Mutations of an antibody Fv directed at a bacterial microcompartment protein homohexamer

Target, a bacterial microcompartment shell protein (residues cited without prefix): MGDALGLIETQGLVACIEAADAMCKAANVELIGYENVGSGLVTAMVKGDVGAVKAAVESGLEAAQRVGTVVTSLVIARPHNDIQKIVAQYKVTE

Starting Fv (heavy chain H: and light chain L:, each numbered sequentially): VH: QVQLVQSGPEVKKPGTSMKISCKASGFNASMFSIQWVRQARGQRLEWIGWILLGDGKTNYAQKFQERVTITRDMSTSTAYMELSSLRSEDTAVYYCAAAYFTTYILVYWGQGTLVTVSS VL: DIQMTQSPSSLSASVGDRVTITCRASQSIDDELNWYQQKPGRAPKLLIYAADDLLSGVPSRFSGSGSGTDFTLTISSLQPEDFATYYCQQDEELPPTFGQGTKLEIK

Predicted structure:
């Protein structure tokens, strides 16, 4: 069963870190990582059960808005196989 | 944020080709597809296809598959859509749009390019 | 292809009105439905995705509902800037397809 994908795009890294922290604390989701979208934009991504991802994004949006600007937030409930292959390339390695 | 700027309007004769550019700024190749949609006057939006900017993979609507080519230039962060064998019914405003990955949730849009096909 | 049919095709309303626009898919698309707003001479603007998820920055007076084949877009208290054409779009199957649009005009 494919996981849902949640993302929050912010202006600057600080708000994005706040979003990611709040997302992970609010629900049982896995942080996939951060991506620099360009022009100072940063995107945090999480995966998990769709209900958990929705709750995480809601909480992350609120947290990010308190410290900065949120540009976009998105929940992809059933990522297509092509999307799942692309997202798998972002696995964080230690 | 991603910003999409398209090339200017074109007037073409039937049987010729047209090629529209879509320059993306704020680009991260691994996160976005550029998708093309057209809208004839008074008509609904019609999806044409996409390109993944990162690797150049494409996907086209079956209706356009024999006439459309979508390409990209990595050095300029620009996608191109070429439509060949133009007919009067190809007259439309052509939009590029960006989606995260290959979703069809079109979050960012270019300003549109009017292409007129007439004799 | 999945056909998308919107109702009504056009609508006249006054500022402050509650407006509801419907969209029907020719087969089930689960909740894979997006709503766009388009003003004359401008590109479409995404409002709602996954039937009921409001894009960040879109006013809370916009809401979406539905699943399967029948979907609605609601504007709870119409504002002057809301006069536009609205399109639904399914993203369940390729090719993604759009409704014919609902033009919302000032009364």

All structures and binding effects described here were computed, and none was measured.

Design 1. The framework mutation L:Tyr49 to Val, when compared with the starting Fv, produced looser predicted binding. It replaced an aromatic ring and its hydroxyl with a short, branched side chain. Neither Fv could be placed reliably on the target, so contacts offered no explanation. The starting Fv remained the current lead.

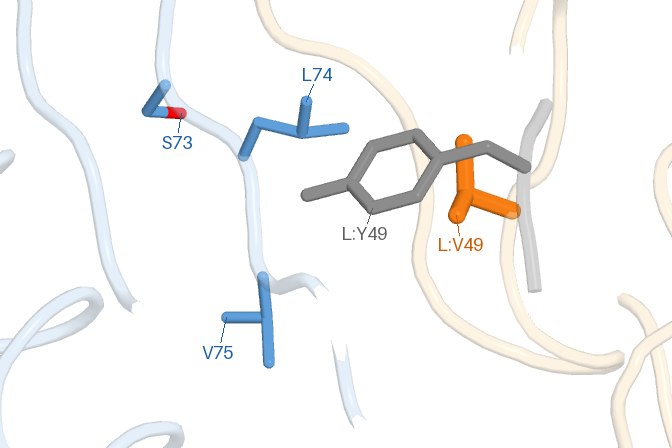
L:Tyr49 to Val near target Ser73, Leu74 and Val75, with the old side chain gray, the new one orange and target residues blue. Each close-up shows one of several predicted models, with close polar atoms joined by dashes; the discussion ignores those that don't recur across predictions.

Design 2. The binder bearing H:Trp50 to Val (CDR-H2) and L:Tyr49 to Phe was predicted to engage the target less tightly than the current lead. The first mutation removed a large ring, the second only a hydroxyl. The binding mode was again unresolved, leaving the loss unexplained, and neither was kept.

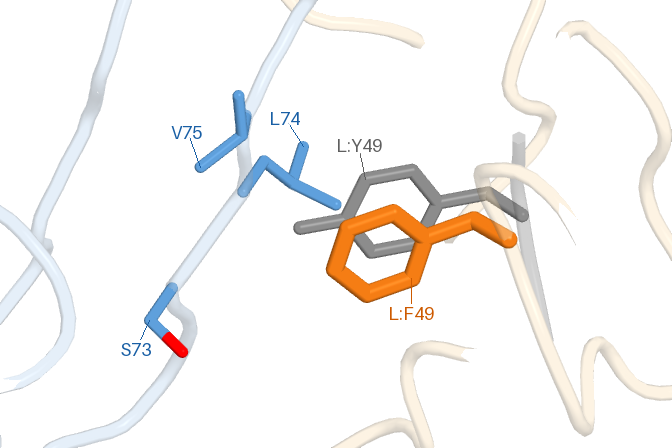
L:Tyr49 to Phe, shown with target Ser73, Leu74 and Val75.

Design 3. Swapped into the current lead, H:Asn28 to Met (CDR-H1) and L:Ser56 to Ile (CDR-L2) greatly boosted predicted binding. A defined pose emerged, in which L:Ile56 lay against helix residue Leu61 and strand residues Thr72 and Ser73, while H:Met28 made no persistent contact. Isoleucine offers a nonpolar surface that serine lacks and may have anchored the light chain, although the mutations were not tested separately. This design became the current lead.

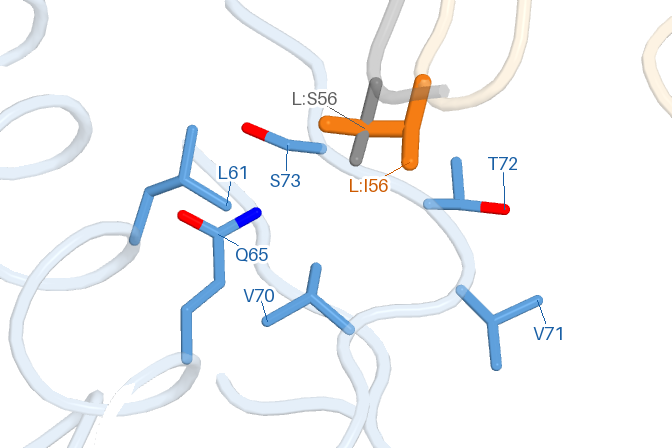
L:Ser56 to Ile, shown with target Leu61, Gln65 and Val70 through Ser73.

Design 4. With H:Phe27 to Met (CDR-H1) plus H:Phe101 to Trp and H:Val107 to Ala (both CDR-H3), predicted affinity was sharply reduced. H:Phe27 had rested on Val37 and Gly38, whereas methionine only grazed Val37. H:Phe101 had occupied a hydrophobic patch of Met45, Ile83, Ile86, Val87 and Tyr90; tryptophan stayed there, reached Leu7 and Ile76, and hydrogen-bonded to Tyr90. H:Ala107 gave up faint contacts with Thr72 and Leu74. Elsewhere, H:Met28 met Glu35 and L:Glu92 paired with Arg78, but CDR-H1 lost backbone hydrogen bonds to Ser39 and Glu35 and further packing against Val37. That loosening may have outweighed the gains, and the set was discarded.

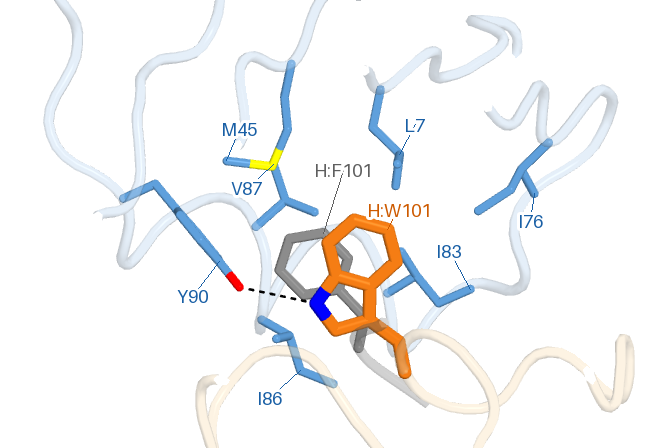
H:Phe101 to Trp, shown with target Leu7, Met45, Ile76, Ile83, Ile86, Val87 and Tyr90.

Design 5. When the binder carried H:Thr103 to Ile (CDR-H3), L:Asp31 to His (CDR-L1) and L:Leu55 to Gln (CDR-L2), its predicted affinity fell. H:Ile103 touched Ile76 and Ile83 as threonine had, and L:Gln55, like leucine, only brushed the strand around Leu74. L:His31 forfeited the aspartate's salt bridge to Arg78, a plausible cost of removing negative charge beside an arginine. H:Tyr100 also shifted from Thr43 to Thr72 and Leu74, L:Tyr49 gained contact with Val75, and H:Ser25 lost its bond to Ser39. The current lead was retained.

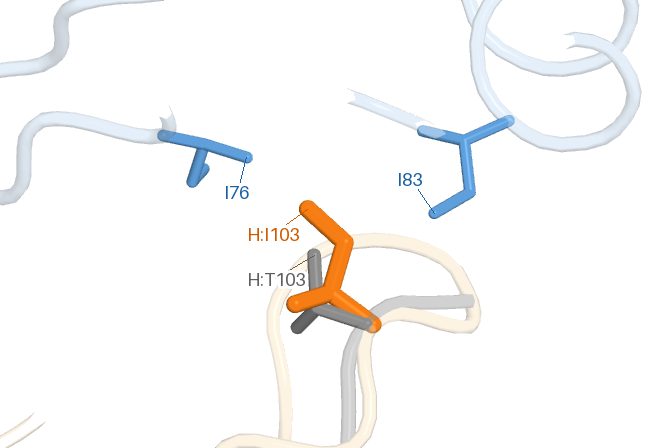
H:Thr103 to Ile, shown with target Ile76 and Ile83.

Design 6. With H:Ser30 to Leu (CDR-H1) and the reversion L:Ile56 to Ser, the current lead was predicted to be much the better binder. The variant had no dependable pose. H:Ser30 had hydrogen-bonded to Glu35 and Tyr90, which a leucine side chain cannot do, and the reversion removed the nonpolar bulk that had met Leu61, Thr72 and Ser73. Either loss could have been responsible, and both mutations were dropped.

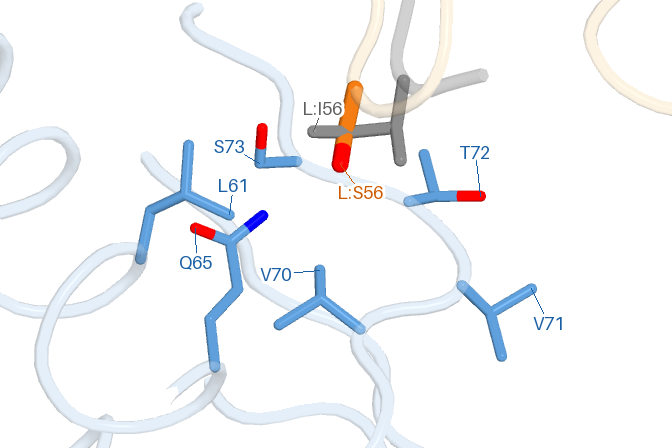
L:Ile56 to Ser, shown with target Leu61, Gln65 and Val70 through Ser73.

Design 7. H:Phe32 to Lys in CDR-H1, when compared with the current lead, produced tighter predicted binding. Phenylalanine had leaned on Val37, whereas lysine formed a salt bridge with the strand residue Glu9. H:Tyr100 moved from Thr43 to lie against Glu9, Thr72 and Leu74, and H:Ser25 lost its bond to Ser39. As this was the only mutation, the result suggested that pairing with the target's carboxylate was worth more than the hydrophobic contact it replaced. This design became the current lead.

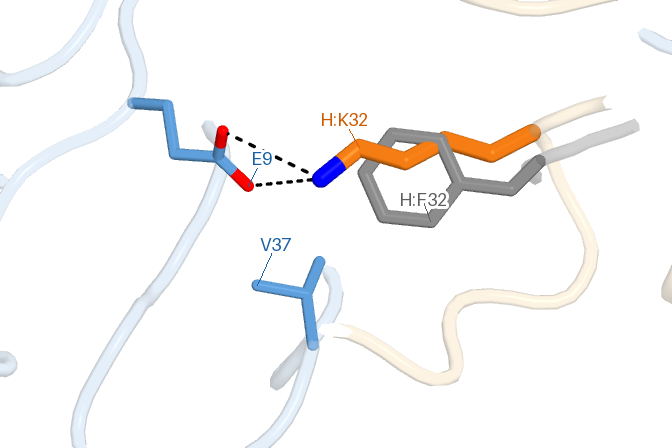
H:Phe32 to Lys, shown with target Glu9 and Val37.

Design 8. The binder bearing H:Ala29 to Val (CDR-H1) and H:Tyr108 to Ile (CDR-H3) was predicted to hold the target less tightly than the current lead. Valine reached no new partner, touching Val37 as alanine had. H:Tyr108 had lain against Val71 and hydrogen-bonded to Thr72, and isoleucine, shorter and without a hydroxyl, did neither. That loss was the likelier cause, though it was not isolated. Neither mutation was carried forward.

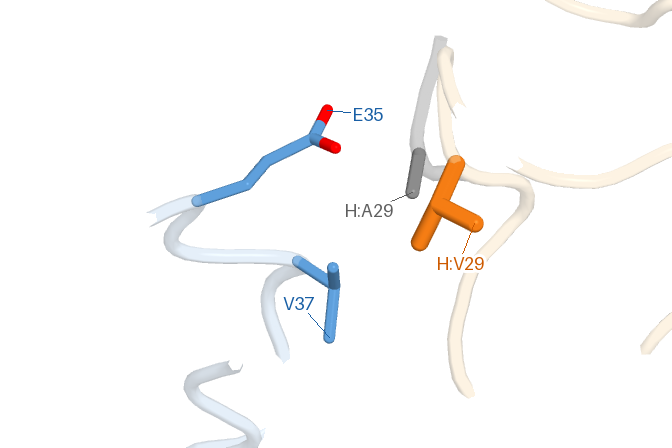
H:Ala29 to Val, shown with target Glu35 and Val37.

Design 9. Introduced together, H:Met31 to Phe (CDR-H1), H:Leu52 to Phe (CDR-H2) and H:Thr103 to Trp impaired predicted binding. H:Met31 had contacted Thr43, Met45 and Tyr90, with a backbone hydrogen bond to Tyr90. The rigid ring added Glu35 and Val37 but lost Met45 and that bond. H:Phe52 met Ile86 as leucine had, while H:Trp103 left Ile76, perhaps being too large for the site. L:Ile56 gained contact with Thr72, and L:Glu32 lost its packing against Arg78. The current lead was unchanged.

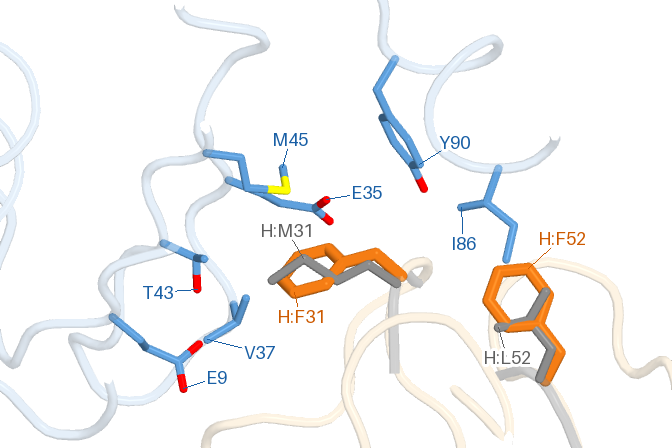
H:Met31 to Phe and H:Leu52 to Phe, shown with target Glu9, Glu35, Val37, Thr43, Met45, Ile86 and Tyr90.

Design 10. After H:Phe101 to Tyr alone, predicted affinity was greatly reduced. The ring still sat against Met45, Ile83, Ile86 and Val87, and the only contact lost was between H:Met31 and Tyr90, so the contacts did not account for the size of the effect. Possibly the added hydroxyl was costly to bury among nonpolar side chains, where it found no hydrogen-bonding partner. Phenylalanine was kept.

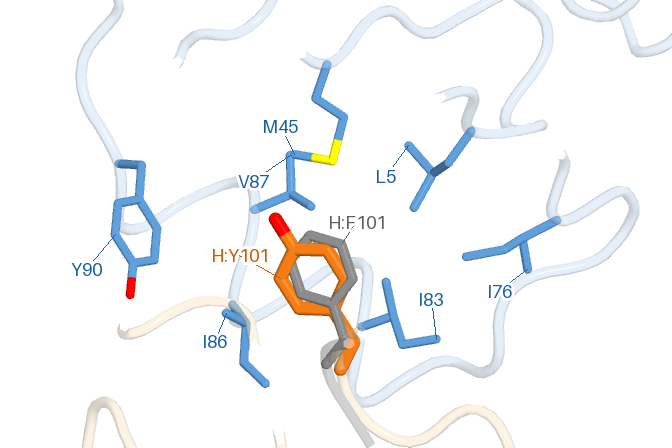
H:Phe101 to Tyr, shown with target Leu5, Met45, Ile76, Ile83, Ile86, Val87 and Tyr90.

Design 11. When the binder carried H:Phe27 to Ser, H:Tyr108 to Val and L:Ile29 to Met (CDR-L1), its predicted affinity fell steeply, and no reliable pose was found. In the current lead, H:Phe27 only skimmed Val37 and L:Ile29 had no lasting target contact, so any effect there may have come through loop shape. Valine could not supply the hydrogen bond from H:Tyr108 to Thr72 and offered less surface for Val71. All three were set aside.

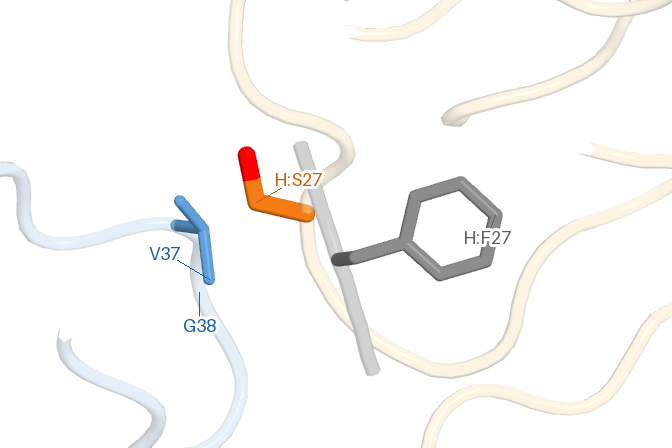
H:Phe27 to Ser, shown with target Val37 and Gly38.

Design 12. Against a variant with H:Met28 to Ile, H:Thr102 to Val (CDR-H3) and L:Glu92 to Leu (CDR-L3), the current lead was predicted to be by far the better binder. H:Ile28 formed a main-chain hydrogen bond with Val37, which methionine had only grazed. H:Val102 kept a faint contact with Ile83 but not the one with Ile86. L:Leu92 abolished a salt bridge to Arg78, and L:Glu32 also lost its packing against that arginine. As in design 5, the decline accompanied removal of an acidic partner of Arg78, again amid other changes. None was kept.

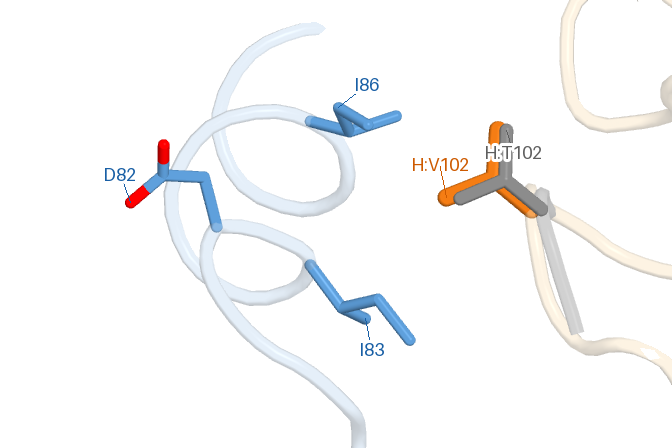
H:Thr102 to Val, shown with target Asp82, Ile83 and Ile86.

Design 13. H:Phe27 to Val with H:Phe101 to Ala, when compared with the current lead, produced looser predicted binding. Position H:27 remained marginal to Val37. H:Ala101 reached only Ile83, giving up Met45, Ile86 and Val87, and H:Tyr100 lost its packing against Glu9. The decline was milder than in design 10, suggesting that underfilling this patch might cost less than placing a hydroxyl in it. The pair was not adopted.

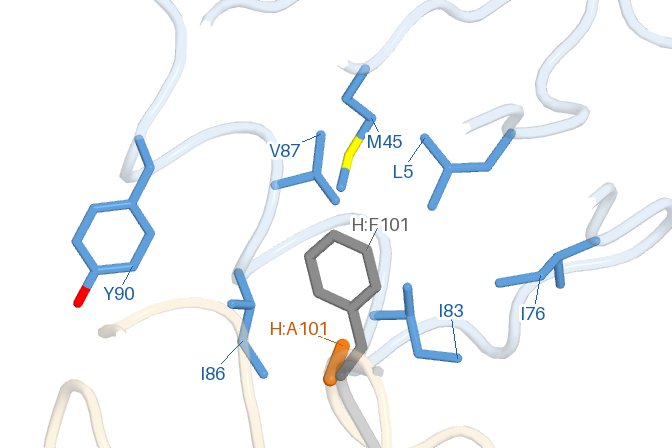
H:Phe101 to Ala, shown with target Leu5, Met45, Ile76, Ile83, Ile86, Val87 and Tyr90.

Design 14. The binder bearing H:Met31 to Leu, H:Leu52 to Phe and L:Asp30 to Glu (CDR-L1) was predicted to engage the target more tightly than the current lead. H:Leu31 kept Met45 and Tyr90, traded Thr43 for Glu35, and switched its backbone hydrogen bond from Tyr90 to Glu35. H:Phe52 stayed on Ile86, and L:Glu30 preserved the salt bridge to Arg78, though not the packing against it. H:Phe101 gained Leu5, while H:Ser30 lost its bond to Tyr90. Leucine may have seated CDR-H1 better, but no mutation was isolated, and H:Phe52 had also appeared in the weaker design 9. All three entered the current lead.

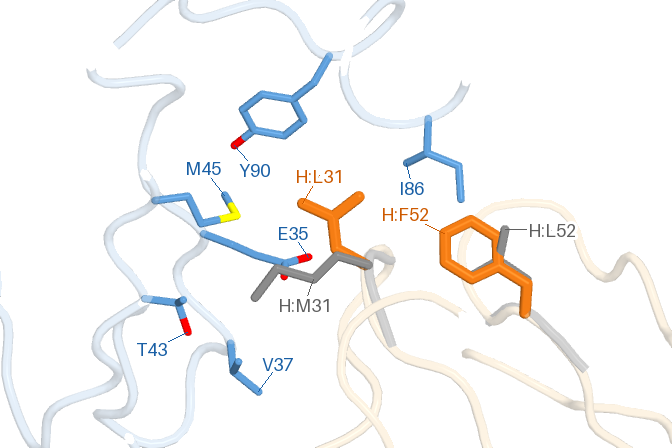
H:Met31 to Leu and H:Leu52 to Phe, shown with target Glu35, Val37, Thr43, Met45, Ile86 and Tyr90.

Design 15. Swapped into the current lead, H:Lys32 to His impaired predicted binding. Histidine, shorter and mostly uncharged, gave up the salt bridge to Glu9 and rested on Val37, as the original phenylalanine had. H:Tyr100 lost its hydrogen bond to Thr72, and H:Phe101 lost Leu5 and Ile76. Together with design 7, this argued for a long, positively charged side chain here, and lysine was retained.

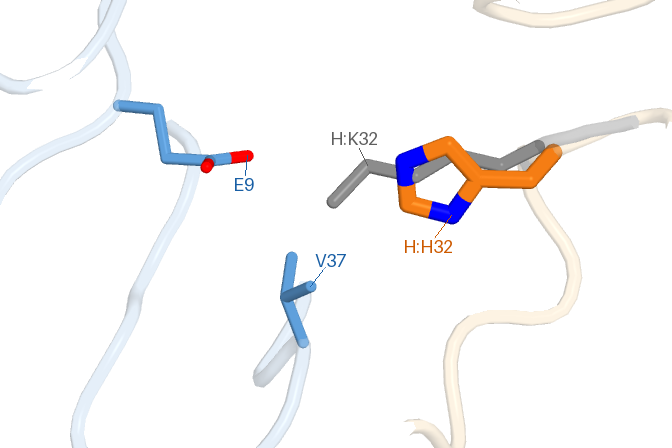
H:Lys32 to His, shown with target Glu9 and Val37.

Design 16. After H:Ser30 to Gln and H:Leu31 to Val, predicted affinity was severely reduced, and the pose became uncertain. Both original residues had bonded to Glu35 through their backbones, with serine adding a side-chain bond and leucine contacting Glu35, Met45 and Tyr90. Glutamine may have been too long for this close approach, or valine too short to reach its partners. Both mutations were rejected.

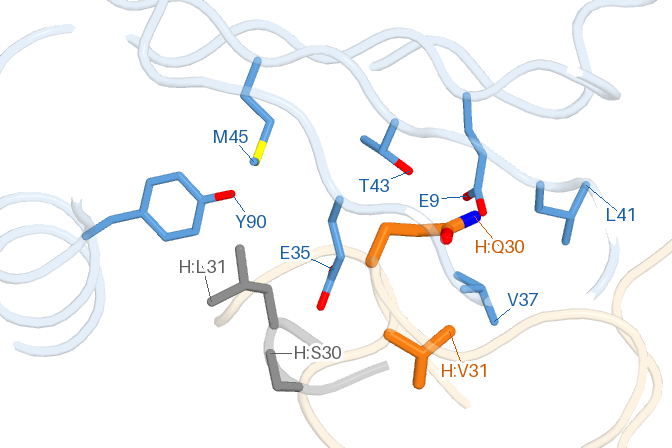
H:Leu31 to Val and H:Ser30 to Gln, laid onto the earlier design's pose, with target Glu9, Glu35, Val37, Leu41, Thr43, Met45 and Tyr90.

Design 17. When the binder carried H:Phe101 to Ile, L:Glu32 to Tyr (CDR-L1) and L:Tyr49 to Trp, its predicted affinity fell sharply, and it could not be placed with confidence. H:Phe101 had contacted Leu5, Ile76, Ile83, Ile86 and Val87. L:Glu32 had formed a salt bridge with Arg78, and L:Tyr49 had lain against Leu74 while hydrogen-bonding to the Val75 backbone. The mutations removed a flat ring, a charge and a hydroxyl at once, so their effects could not be separated. The current lead stood.

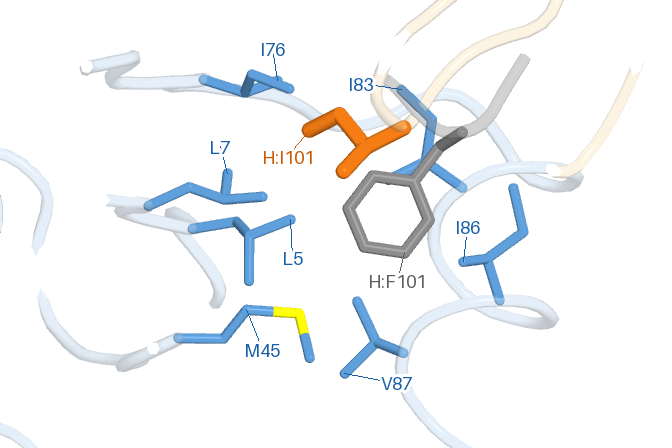
H:Phe101 to Ile, shown with target Leu5, Leu7, Met45, Ile76, Ile83, Ile86 and Val87.

Design 14 was the best overall, with far stronger predicted binding than the starting Fv and a moderately confident interface. It carried H:Met28, H:Leu31, H:Lys32, H:Phe52, L:Glu30 and L:Ile56.

Final Fv: VH: QVQLVQSGPEVKKPGTSMKISCKASGFMASLKSIQWVRQARGQRLEWIGWIFLGDGKTNYAQKFQERVTITRDMSTSTAYMELSSLRSEDTAVYYCAAAYFTTYILVYWGQGTLVTVSS VL: DIQMTQSPSSLSASVGDRVTITCRASQSIEDELNWYQQKPGRAPKLLIYAADDLLIGVPSRFSGSGSGTDFTLTISSLQPEDFATYYCQQDEELPPTFGQGTKLEIK

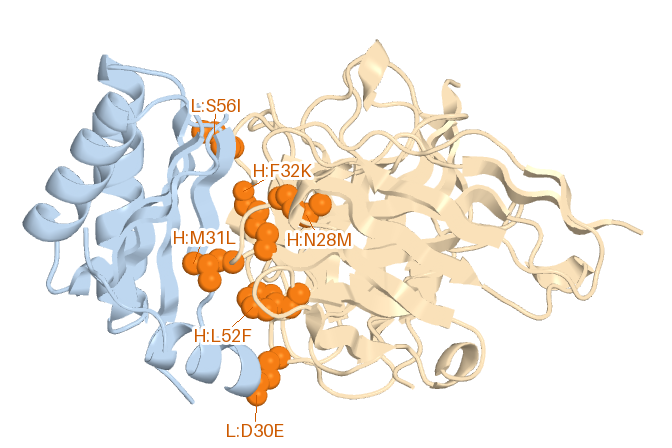
The whole final complex, with the target pale blue, the binder pale orange and side chains that differ from the start as orange spheres.

The predictions favored a binder that filled the target's hydrophobic patch and matched its nearby charges. Single mutations gave the clearest evidence: phenylalanine at H:101 for the patch of Leu5, Ile76, Ile83, Ile86 and Val87, and lysine at H:32 for Glu9. Combined mutations and modelled contacts supported a small hydroxyl side chain at H:30 and leucine at H:31 beside Glu35, acidic light-chain residues around Arg78 (L:Glu30 and L:Glu32 in the final pose), and nonpolar bulk at L:56 against Val70 and Thr72. Tyrosines at H:100, H:108 and L:49 suited the strand from Val71 to Val75, each combining packing with hydrogen bonding. The predictions disfavored a hydroxyl on the H:101 ring and an uncharged ring at H:32 and, less conclusively, larger residues at H:30, aliphatic replacements for H:Tyr108 and removal of negative charge near Arg78.